Substitutions in a minibinder against a Debaryomycetaceae RecQ mediated genome instability protein 1 OB-fold domain-containing protein

Target sequence: MSFDPQKYTTTNEAFTASEIQFDILQITNISTSKLRQLDEWKEYQDPNRVAVDRMGNSKIIRSIDNEDSDSIGSGSAIYKLLLRDTAGNLCFAYEYNDKLSFLHHKKDTKTPLGISLGGRLVVNRGTLIMNGVLMLKNAQCKYLGIVDDELAQTLNSGIGKKQIEILETELKDT

Starting binder: NIKRRLIDIAEHLMYILLKLLRQTKNPEYYREIRRLFRQAARLFMRFVRGEPVTEEDIQEIRRIIREVARMMRKVRQ

Computed backbone of the complex, before any changes:
Amino acid sequence: MSFDPQKYTTTNEAFTASEIQFDILQITNISTSKLRQLDEWKEYQDPNRVAVDRMGNSKIIRSIDNEDSDSIGSGSAIYKLLLRDTAGNLCFAYEYNDKLSFLHHKKDTKTPLGISLGGRLVVNRGTLIMNGVLMLKNAQCKYLGIVDDELAQTLNSGIGKKQIEILETELKDT
Amino acid sequence: NIKRRLIDIAEHLMYILLKLLRQTKNPEYYREIRRLFRQAARLFMRFVRGEPVTEEDIQEIRRIIREVARMMRKVRQ
């Protein structure tokens, strides 16, 4: 079954008509500033460079940004997903008044995300759609992990550089 | 880039509203937050798809900002 978000661009609320299988192409922690996320990815990509930066900035910047520090086990992190269905349709999805357990308790990589991209997510019938955006609750989702190794290799190869480029582009344009 | 700034603002409003949903137990506030989220998501998706920004869109996002700020005060006491 497929999910075409363009069908819902003028629809305030709707519900998925069937079970839909998605591949997860991107995961974003929207509760953390882009600048903080950029620092995390730079540390992942080049730990030696970050060590030099720590001498000048780490004490002040990290203490100031710590008021948003809800990403580790506090229960306040909120994730956005970029999903692709079997027909190639792309849509955004958000955690909606619930935590998706696979995003909060799983740690299978050392990246800032803690999880590989490209996992298969099954979304149940009756899942809320708001203006073409999927609103996810844990009970409505089943995370199957990596089922397409070629996709996973494509998405995760060079992920540090890819994430840094995305964040730098977004910060430059604001 | 004004459109990119508006995308960021709309998504930040969506984030605040999602955070408020986790905090409130008042069903009237829950309904209002959900309505505001729908409106922010509509603007977000229009801007992400590259649709032109209208004066009505700008006034709408200003209204949503005000209502979100008001709701933040109500939920946080």
């Amino acid at each position: 079954m497929s999910f075409d978000p363009q069908k819902y661009t003028t629809t305030n609320e709707a519900f998925t008509a069937s079970e839909i299988q998605f591949d997860i192409l991107q995961i974003t922690n929207i509760s953390t500033s882009k600048l903080r996320q950029l620092d995390e990815w730079k540390e992942y990509q080049d730990p030696n460079r970050v060590a030099v930066d720590r001498m000048g900035n780490s004490k002040i910047i990290r203490s100031i940004d710590n008021e948003d520090s809800d990403s580790i086990g506090s229960g306040s992190a909120i994730y956005k997903l970029l999903l692709r269905d079997t027909a190639g349709n792309l849509c955004f999805a958000y955690e909606y008044n619930d935590k998706l357990s696979f995003l909060h308790h799983k740690k299978d990589t050392k990246t800032p995300l803690g999880i590989s991209l490209g996992g298969r997510l099954v979304v149940n019938r009756g899942t809320l759609i708001m203006n073409g955006v999927l609103m996810l609750k844990n009970a409505q989702c089943k995370y199957l992990g990596i089922v397409d190794d070629e996709l996973a290799q494509t998405l995760n190869s060079g992920i540090g550089k890819k994430q840094i480029e995305i964040l730098e582009t977004e910060l430059k344009d604001t | 880039n004004i459109k990119r700034r508006l995308i960021d603002i709309a998504e930040h409003l969506m984030y605040i509203l999602l955070k408020l949903l986790r905090q409130t137990k008042n069903p009237e506030y829950y309904r209002e937050i959900r309505r505001l989220f729908r409106q922010a998501a509509r603007l977000f998706m229009r801007f992400v798809r590259g649709e032109p920004v209208t004066e009505e869109d700008i006034q709408e996002i200003r209204r949503i900002i005000r209502e979100v700020a008001r709701m933040m005060r109500k939920v946080r006491q």

All structures and binding changes here are computed predictions, and none has been checked by measurement.

What do Asn1Ser and Arg38Gln do to the starting binder? The modelled interface improves, and this mutant becomes the running best. At the binder's tip, Ser1 hydrogen-bonds to target Asp173, which asparagine only grazed. In the second helix, Gln38 trades a salt bridge with target Glu13 for a hydrogen bond to the backbone of target Asn12. Either substitution could be responsible.

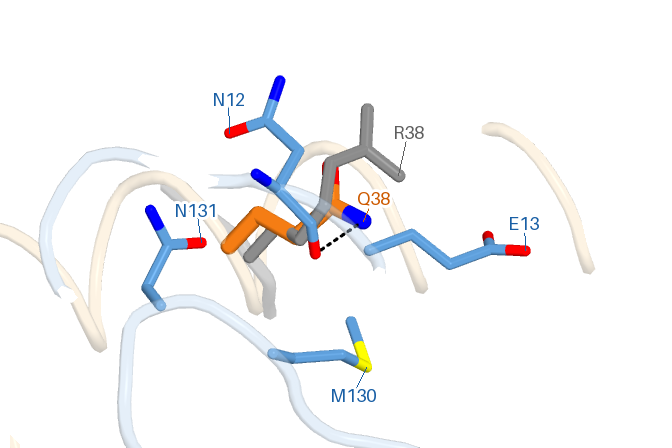
Arg38Gln, with the old side chain gray, the new one orange, and target Asn12, Glu13, Met130 and Asn131 blue. Here and below, any dashes link polar atoms that lie close in one sampled model; the text counts only contacts that most of the models share.

How does Arg34Ser, in the second helix, compare with the running best? It brings a large predicted loss and is dropped. Arginine pairs with target Glu13, hydrogen-bonds to target Tyr96 and lies against target Met130. The mutant cannot be placed reliably, probably because serine lacks both the reach and the charge.

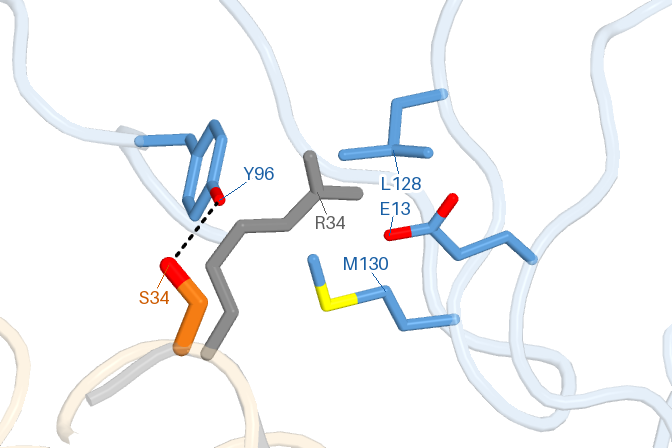
Arg34Ser near target Glu13, Tyr96 and Met130.

What follows from Asp8Pro, Glu11Gln and Arg42Trp together? The modelled interface deteriorates sharply, and the mutant is discarded. In the first helix, Asp8 and Glu11 form salt bridges with target Lys34 and Lys80, while Arg42 in the second rests on target Asn131. No dependable binding arrangement remains. Both charges are gone and proline tends to break helices, but the causes cannot be separated.

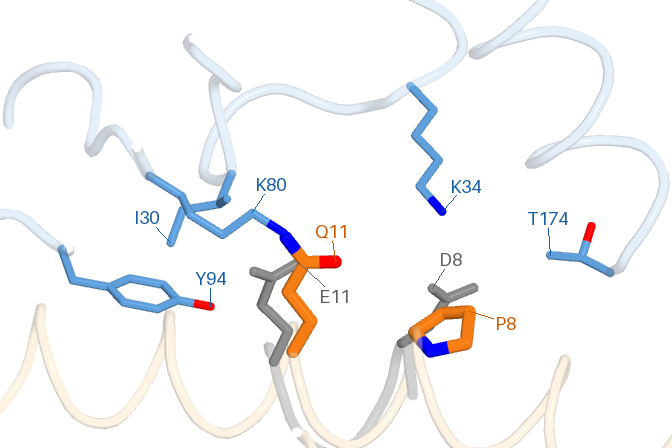
Glu11Gln and Asp8Pro near target Lys34, Lys80 and Tyr94.

How does the binder fare with Lys19Tyr and Leu21Met in its first helix? It is a better predicted binder, and both are kept. Tyr19 only brushes the target, as lysine did, and Met21 takes over leucine's contact with target Tyr96. Nearby, binder Tyr30 gains packing and a hydrogen bond with target Asn97, so the benefit may be indirect.

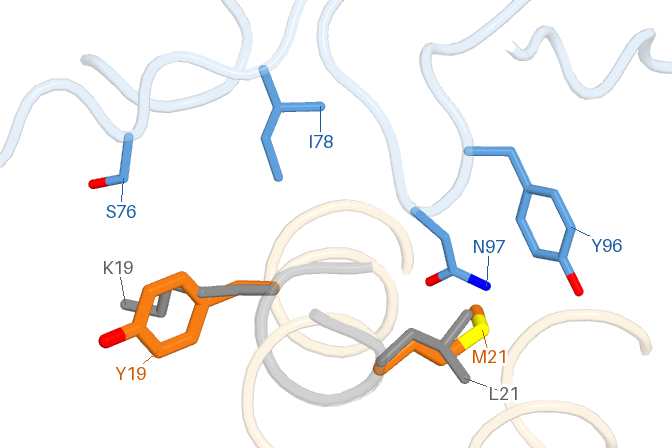
Lys19Tyr and Leu21Met beside target Ser76, Ile78, Tyr96 and Asn97.

What is the effect of Tyr15Phe, Arg42Ile and Arg49Ala? The predicted loss is large, so none is retained. Phe15 keeps the first helix against target Ile30, Ser31 and Ile78, and Ile42 still meets target Asn131. Ala49, however, gives up arginine's hydrogen bond and packing with target Thr9. That may contribute, though no substitution is isolated.

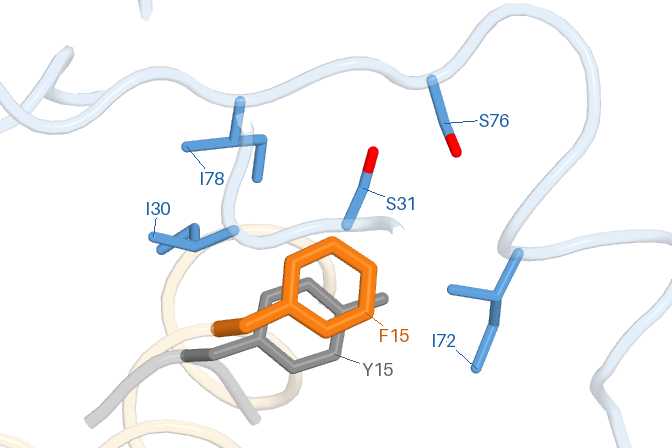
Tyr15Phe among target Ile30, Ser31, Ile72 and Ile78.

What happens with Tyr30Trp in the second helix? This is a much poorer predicted binder, and tyrosine stays. Tyr30 hydrogen-bonds to Tyr96 and Asn97 in a target loop, whereas tryptophan simply leans on Tyr96. Those contacts alone do not establish why the penalty is so large.

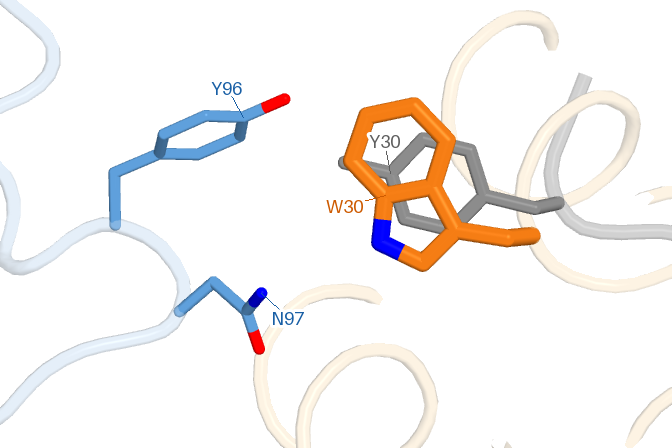
Tyr30Trp next to target Tyr96 and Asn97.

Do Gln38Ala and Arg49Lys alter the prediction? Hardly, and the running best stands. Ala38 loses the hydrogen bond to target Asn12 but still touches it, and its backbone bonds to target Asn131. Lys49 shifts from target Thr9 to Gln6. Neither original side chain seems essential, unless the effects cancel.

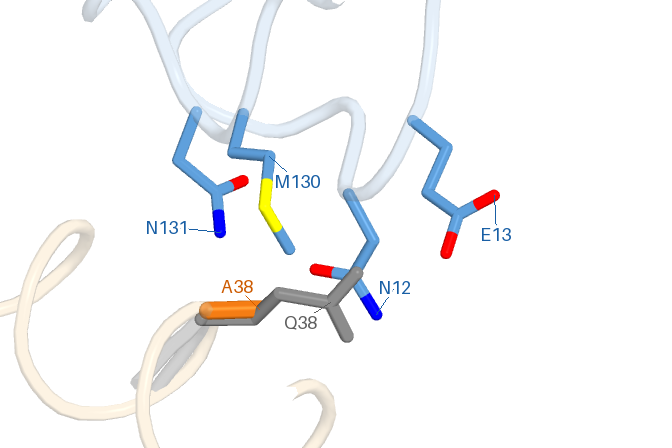
Gln38Ala near target Asn12, Met130 and Asn131.

Where do Met14Leu, Leu18His and Gln38Ile lead? They lead to a large predicted loss and are set aside. In the first helix, Met14 and Leu18 cover target Tyr94, with Leu18 also touching target Ile78; Gln38 bonds to target Asn12. The mutant finds no trustworthy fit. Polar histidine on a hydrophobic patch is a plausible cause, though the other substitutions may share the blame.

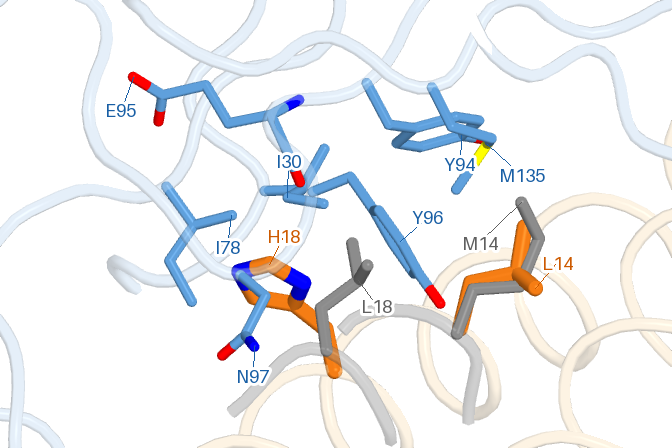
Leu18His and Met14Leu facing target Ile78, Tyr94 and Tyr96.

What does Tyr30Phe do? Predicted binding is about the same, and it is not adopted. Without the hydroxyl, the ring loses its hydrogen bonds to target Tyr96 and Asn97 and only skims them. Those bonds therefore look dispensable, and their loss is a poor explanation for the tryptophan result.

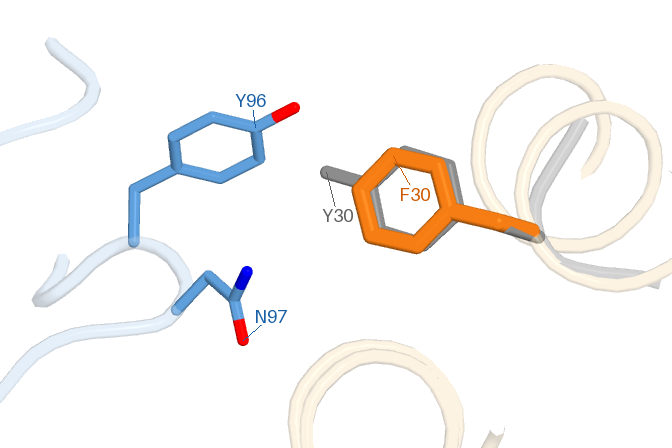
Tyr30Phe beside target Tyr96 and Asn97.

Does Ile2Leu, at the start of the first helix, matter? The modelled interface is effectively unchanged, so isoleucine remains. Neither of these similar hydrophobic side chains stays in contact with the target.

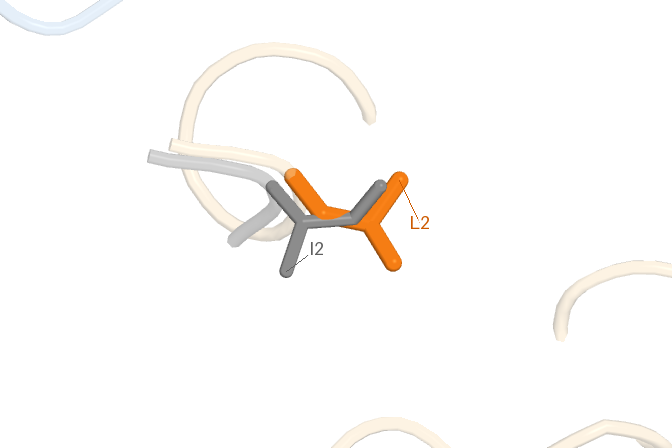
Ile2Leu, with no target residue close enough to draw.

How does Arg34Lys turn out? It gives a predicted gain and joins the running best. Like arginine, lysine pairs with target Glu13 and lies against target Met130. Given the serine result, a long, positive side chain seems to be what counts, though the contacts do not show why lysine comes out ahead.

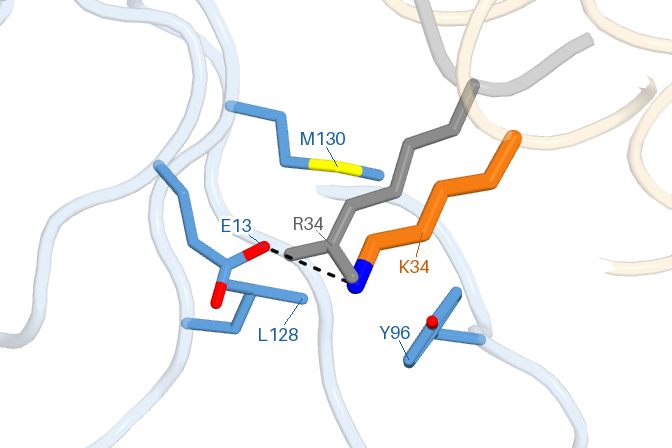
Arg34Lys near target Glu13, Tyr96 and Met130.

What comes of Ile9Leu in the first helix? The prediction holds level, and the substitution is left out. Neither residue engages the target consistently, which probably explains the indifference.

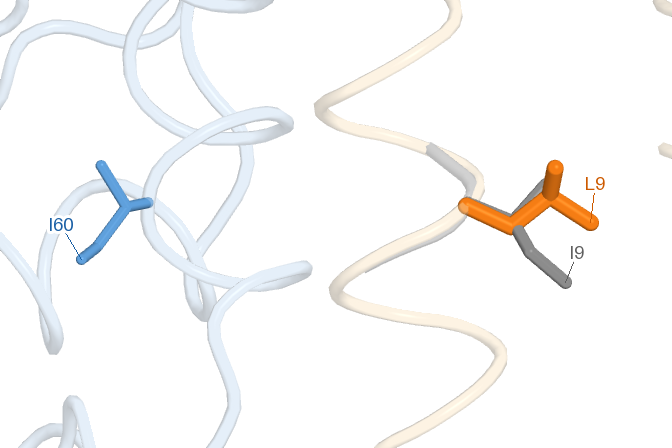
Ile9Leu with target Ile60.

And Gln38Met? The modelled interface deteriorates, so glutamine stays. Methionine keeps the packing on target Asn12 and Met130 but cannot hydrogen-bond to the Asn12 backbone. The alanine mutant lost that bond without evident cost, so a bulky nonpolar group may instead sit badly at this partly polar spot.

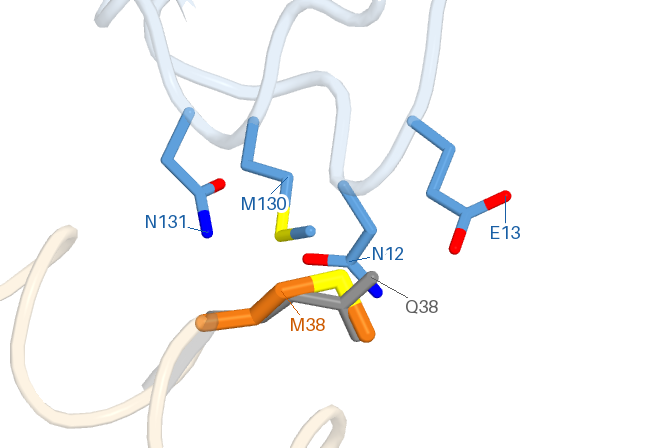
Gln38Met among target Asn12, Glu13, Met130 and Asn131.

What do Glu11Gln and Arg76Tyr produce? There is no clear predicted change, and neither is carried forward. Gln11 replaces the salt bridge to target Lys80 with a hydrogen bond and loses the bond to target Tyr94. Position 76, in the binder's third helix, has no lasting target contact. The charge of Glu11 thus seems optional, pointing suspicion at Asp8Pro or Arg42Trp in that earlier mutant.

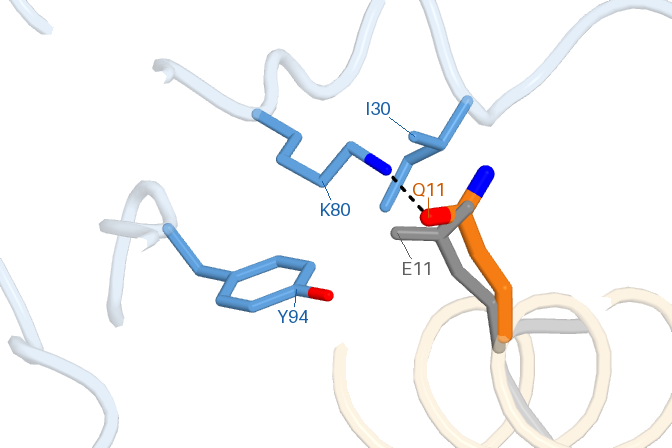
Glu11Gln near target Ile30, Lys80 and Tyr94.

How do Met14Arg and Ile65Tyr perform? The result is a far poorer predicted binder, with no reliable placement, and it is dropped. Arginine puts a charge where methionine covered target Tyr94, which is likely to be costly. Ile65 makes no steady target contact, but a bulkier tyrosine in the third helix could disturb the binder's fold.

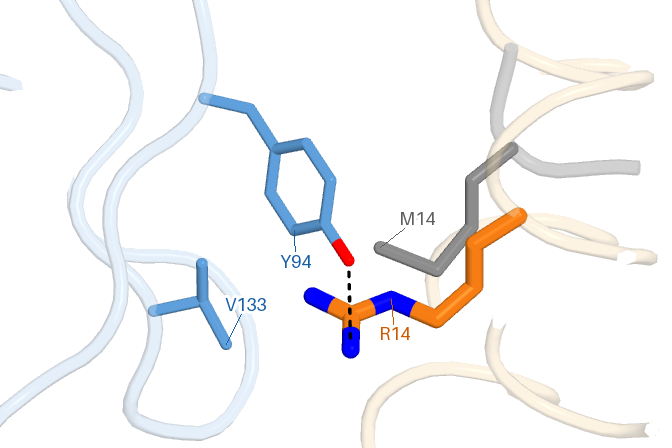
Met14Arg beside target Tyr94 and Val133.

What about Arg42Ala with Arg49Lys? Predicted binding stays much as it was, as does the running best. Even alanine reaches target Asn131, and Lys49 again moves from target Thr9 to Gln6. Position 42 appears to need neither length nor charge.

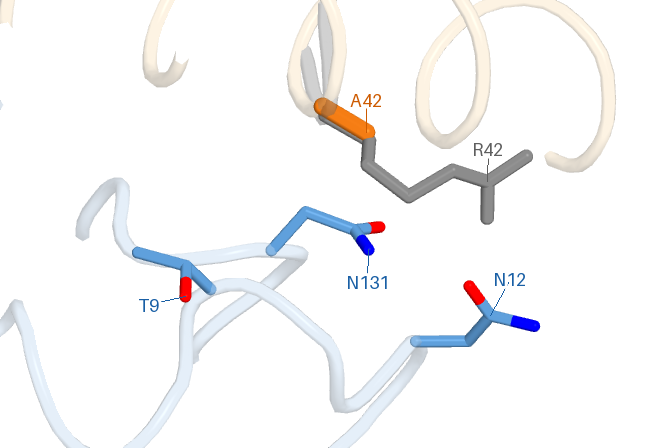
Arg42Ala near target Thr9, Asn12 and Asn131.

Do Ile9Leu and Arg76Leu make a difference? The modelled interface is about as good as before, and both are passed over. These first- and third-helix positions have no stable target contact before or after.

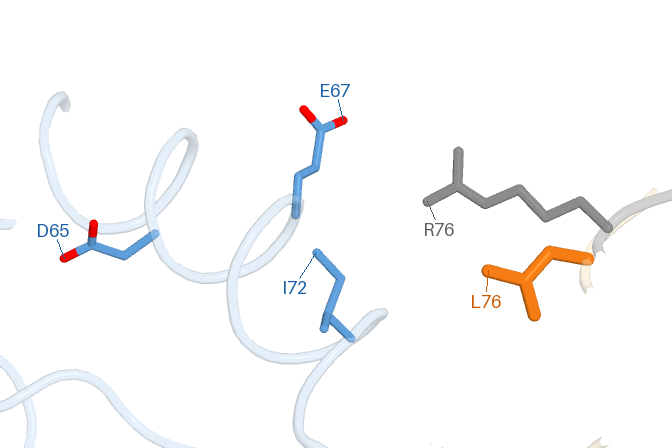
Arg76Leu with target Asp65, Glu67 and Ile72.

What results from Glu28Asp, Tyr30Trp and Ala41Val, all in the second helix? The modelled interface improves, and all are kept. Position 28 stays clear of the target, and Trp30 only grazes target Tyr96 and Asn97. Where alanine scarcely reached, Val41 packs against Met130, Val133 and Met135 on the target's strands. Filling that hydrophobic space is the likeliest source of the gain, although valine is not tested alone. Tryptophan's earlier penalty is either offset or dependent on its surroundings.

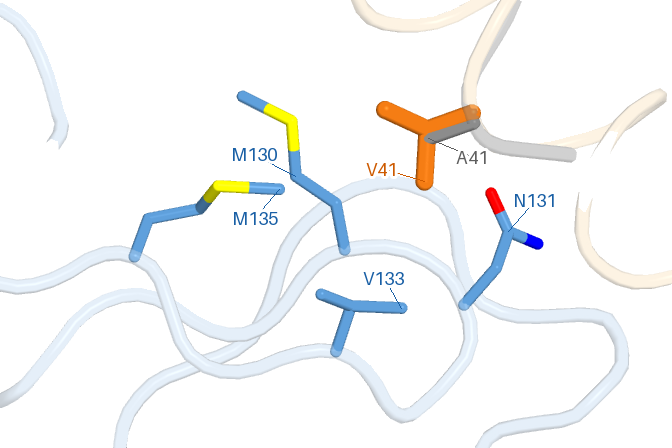
Ala41Val against target Met130, Asn131, Val133 and Met135.

This mutant is the best overall, a far better predicted binder than the start, with a confidently modelled interface. It carries Asn1Ser, Lys19Tyr, Leu21Met, Glu28Asp, Tyr30Trp, Arg34Lys, Arg38Gln and Ala41Val.

Final binder: SIKRRLIDIAEHLMYILLYLMRQTKNPDYWREIKRLFQQAVRLFMRFVRGEPVTEEDIQEIRRIIREVARMMRKVRQ

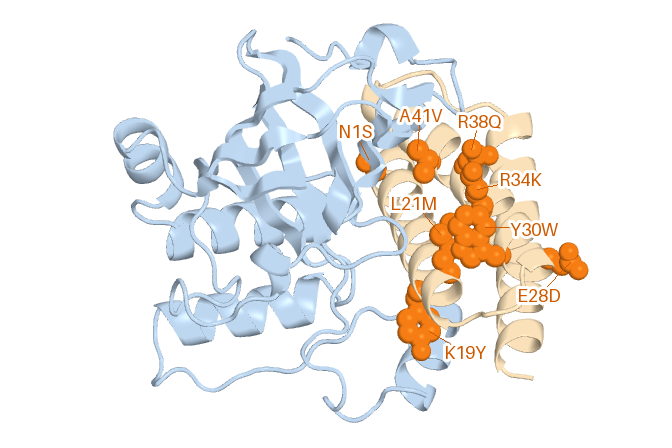
The final complex, with the target pale blue, the binder pale orange and side chains that differ from the start as orange spheres.

For this target, the predictions favor hydrophobic side chains on two helices. In the first, binder Met14, Tyr15, Leu18 and Met21 cover target Ile30, Ile78, Tyr94 and Tyr96. In the second, binder Phe37, Val41, Phe44 and Met45 cover target Phe92, Met130, Val133 and Met135, though of these only position 41 is varied.

Around that core, they favor a long positive residue at binder position 34, preferably lysine, facing target Glu13, and glutamine or alanine over methionine at 38. The final model also pairs binder Ser1 and Arg4 with target Asp173, binder Asp8 with target Lys34, and binder Arg22 with target Glu95. Binder position 11 accepts glutamate or glutamine opposite target Lys80, and positions 2, 9 and 76 offer no predicted gain from the residues tried.

The clearest thing to avoid is serine at binder position 34, and tryptophan at 30 brings a large predicted loss when introduced alone. Proline at 8, arginine at 14, histidine at 18 and alanine at 49 also look risky, although each appears only alongside other substitutions.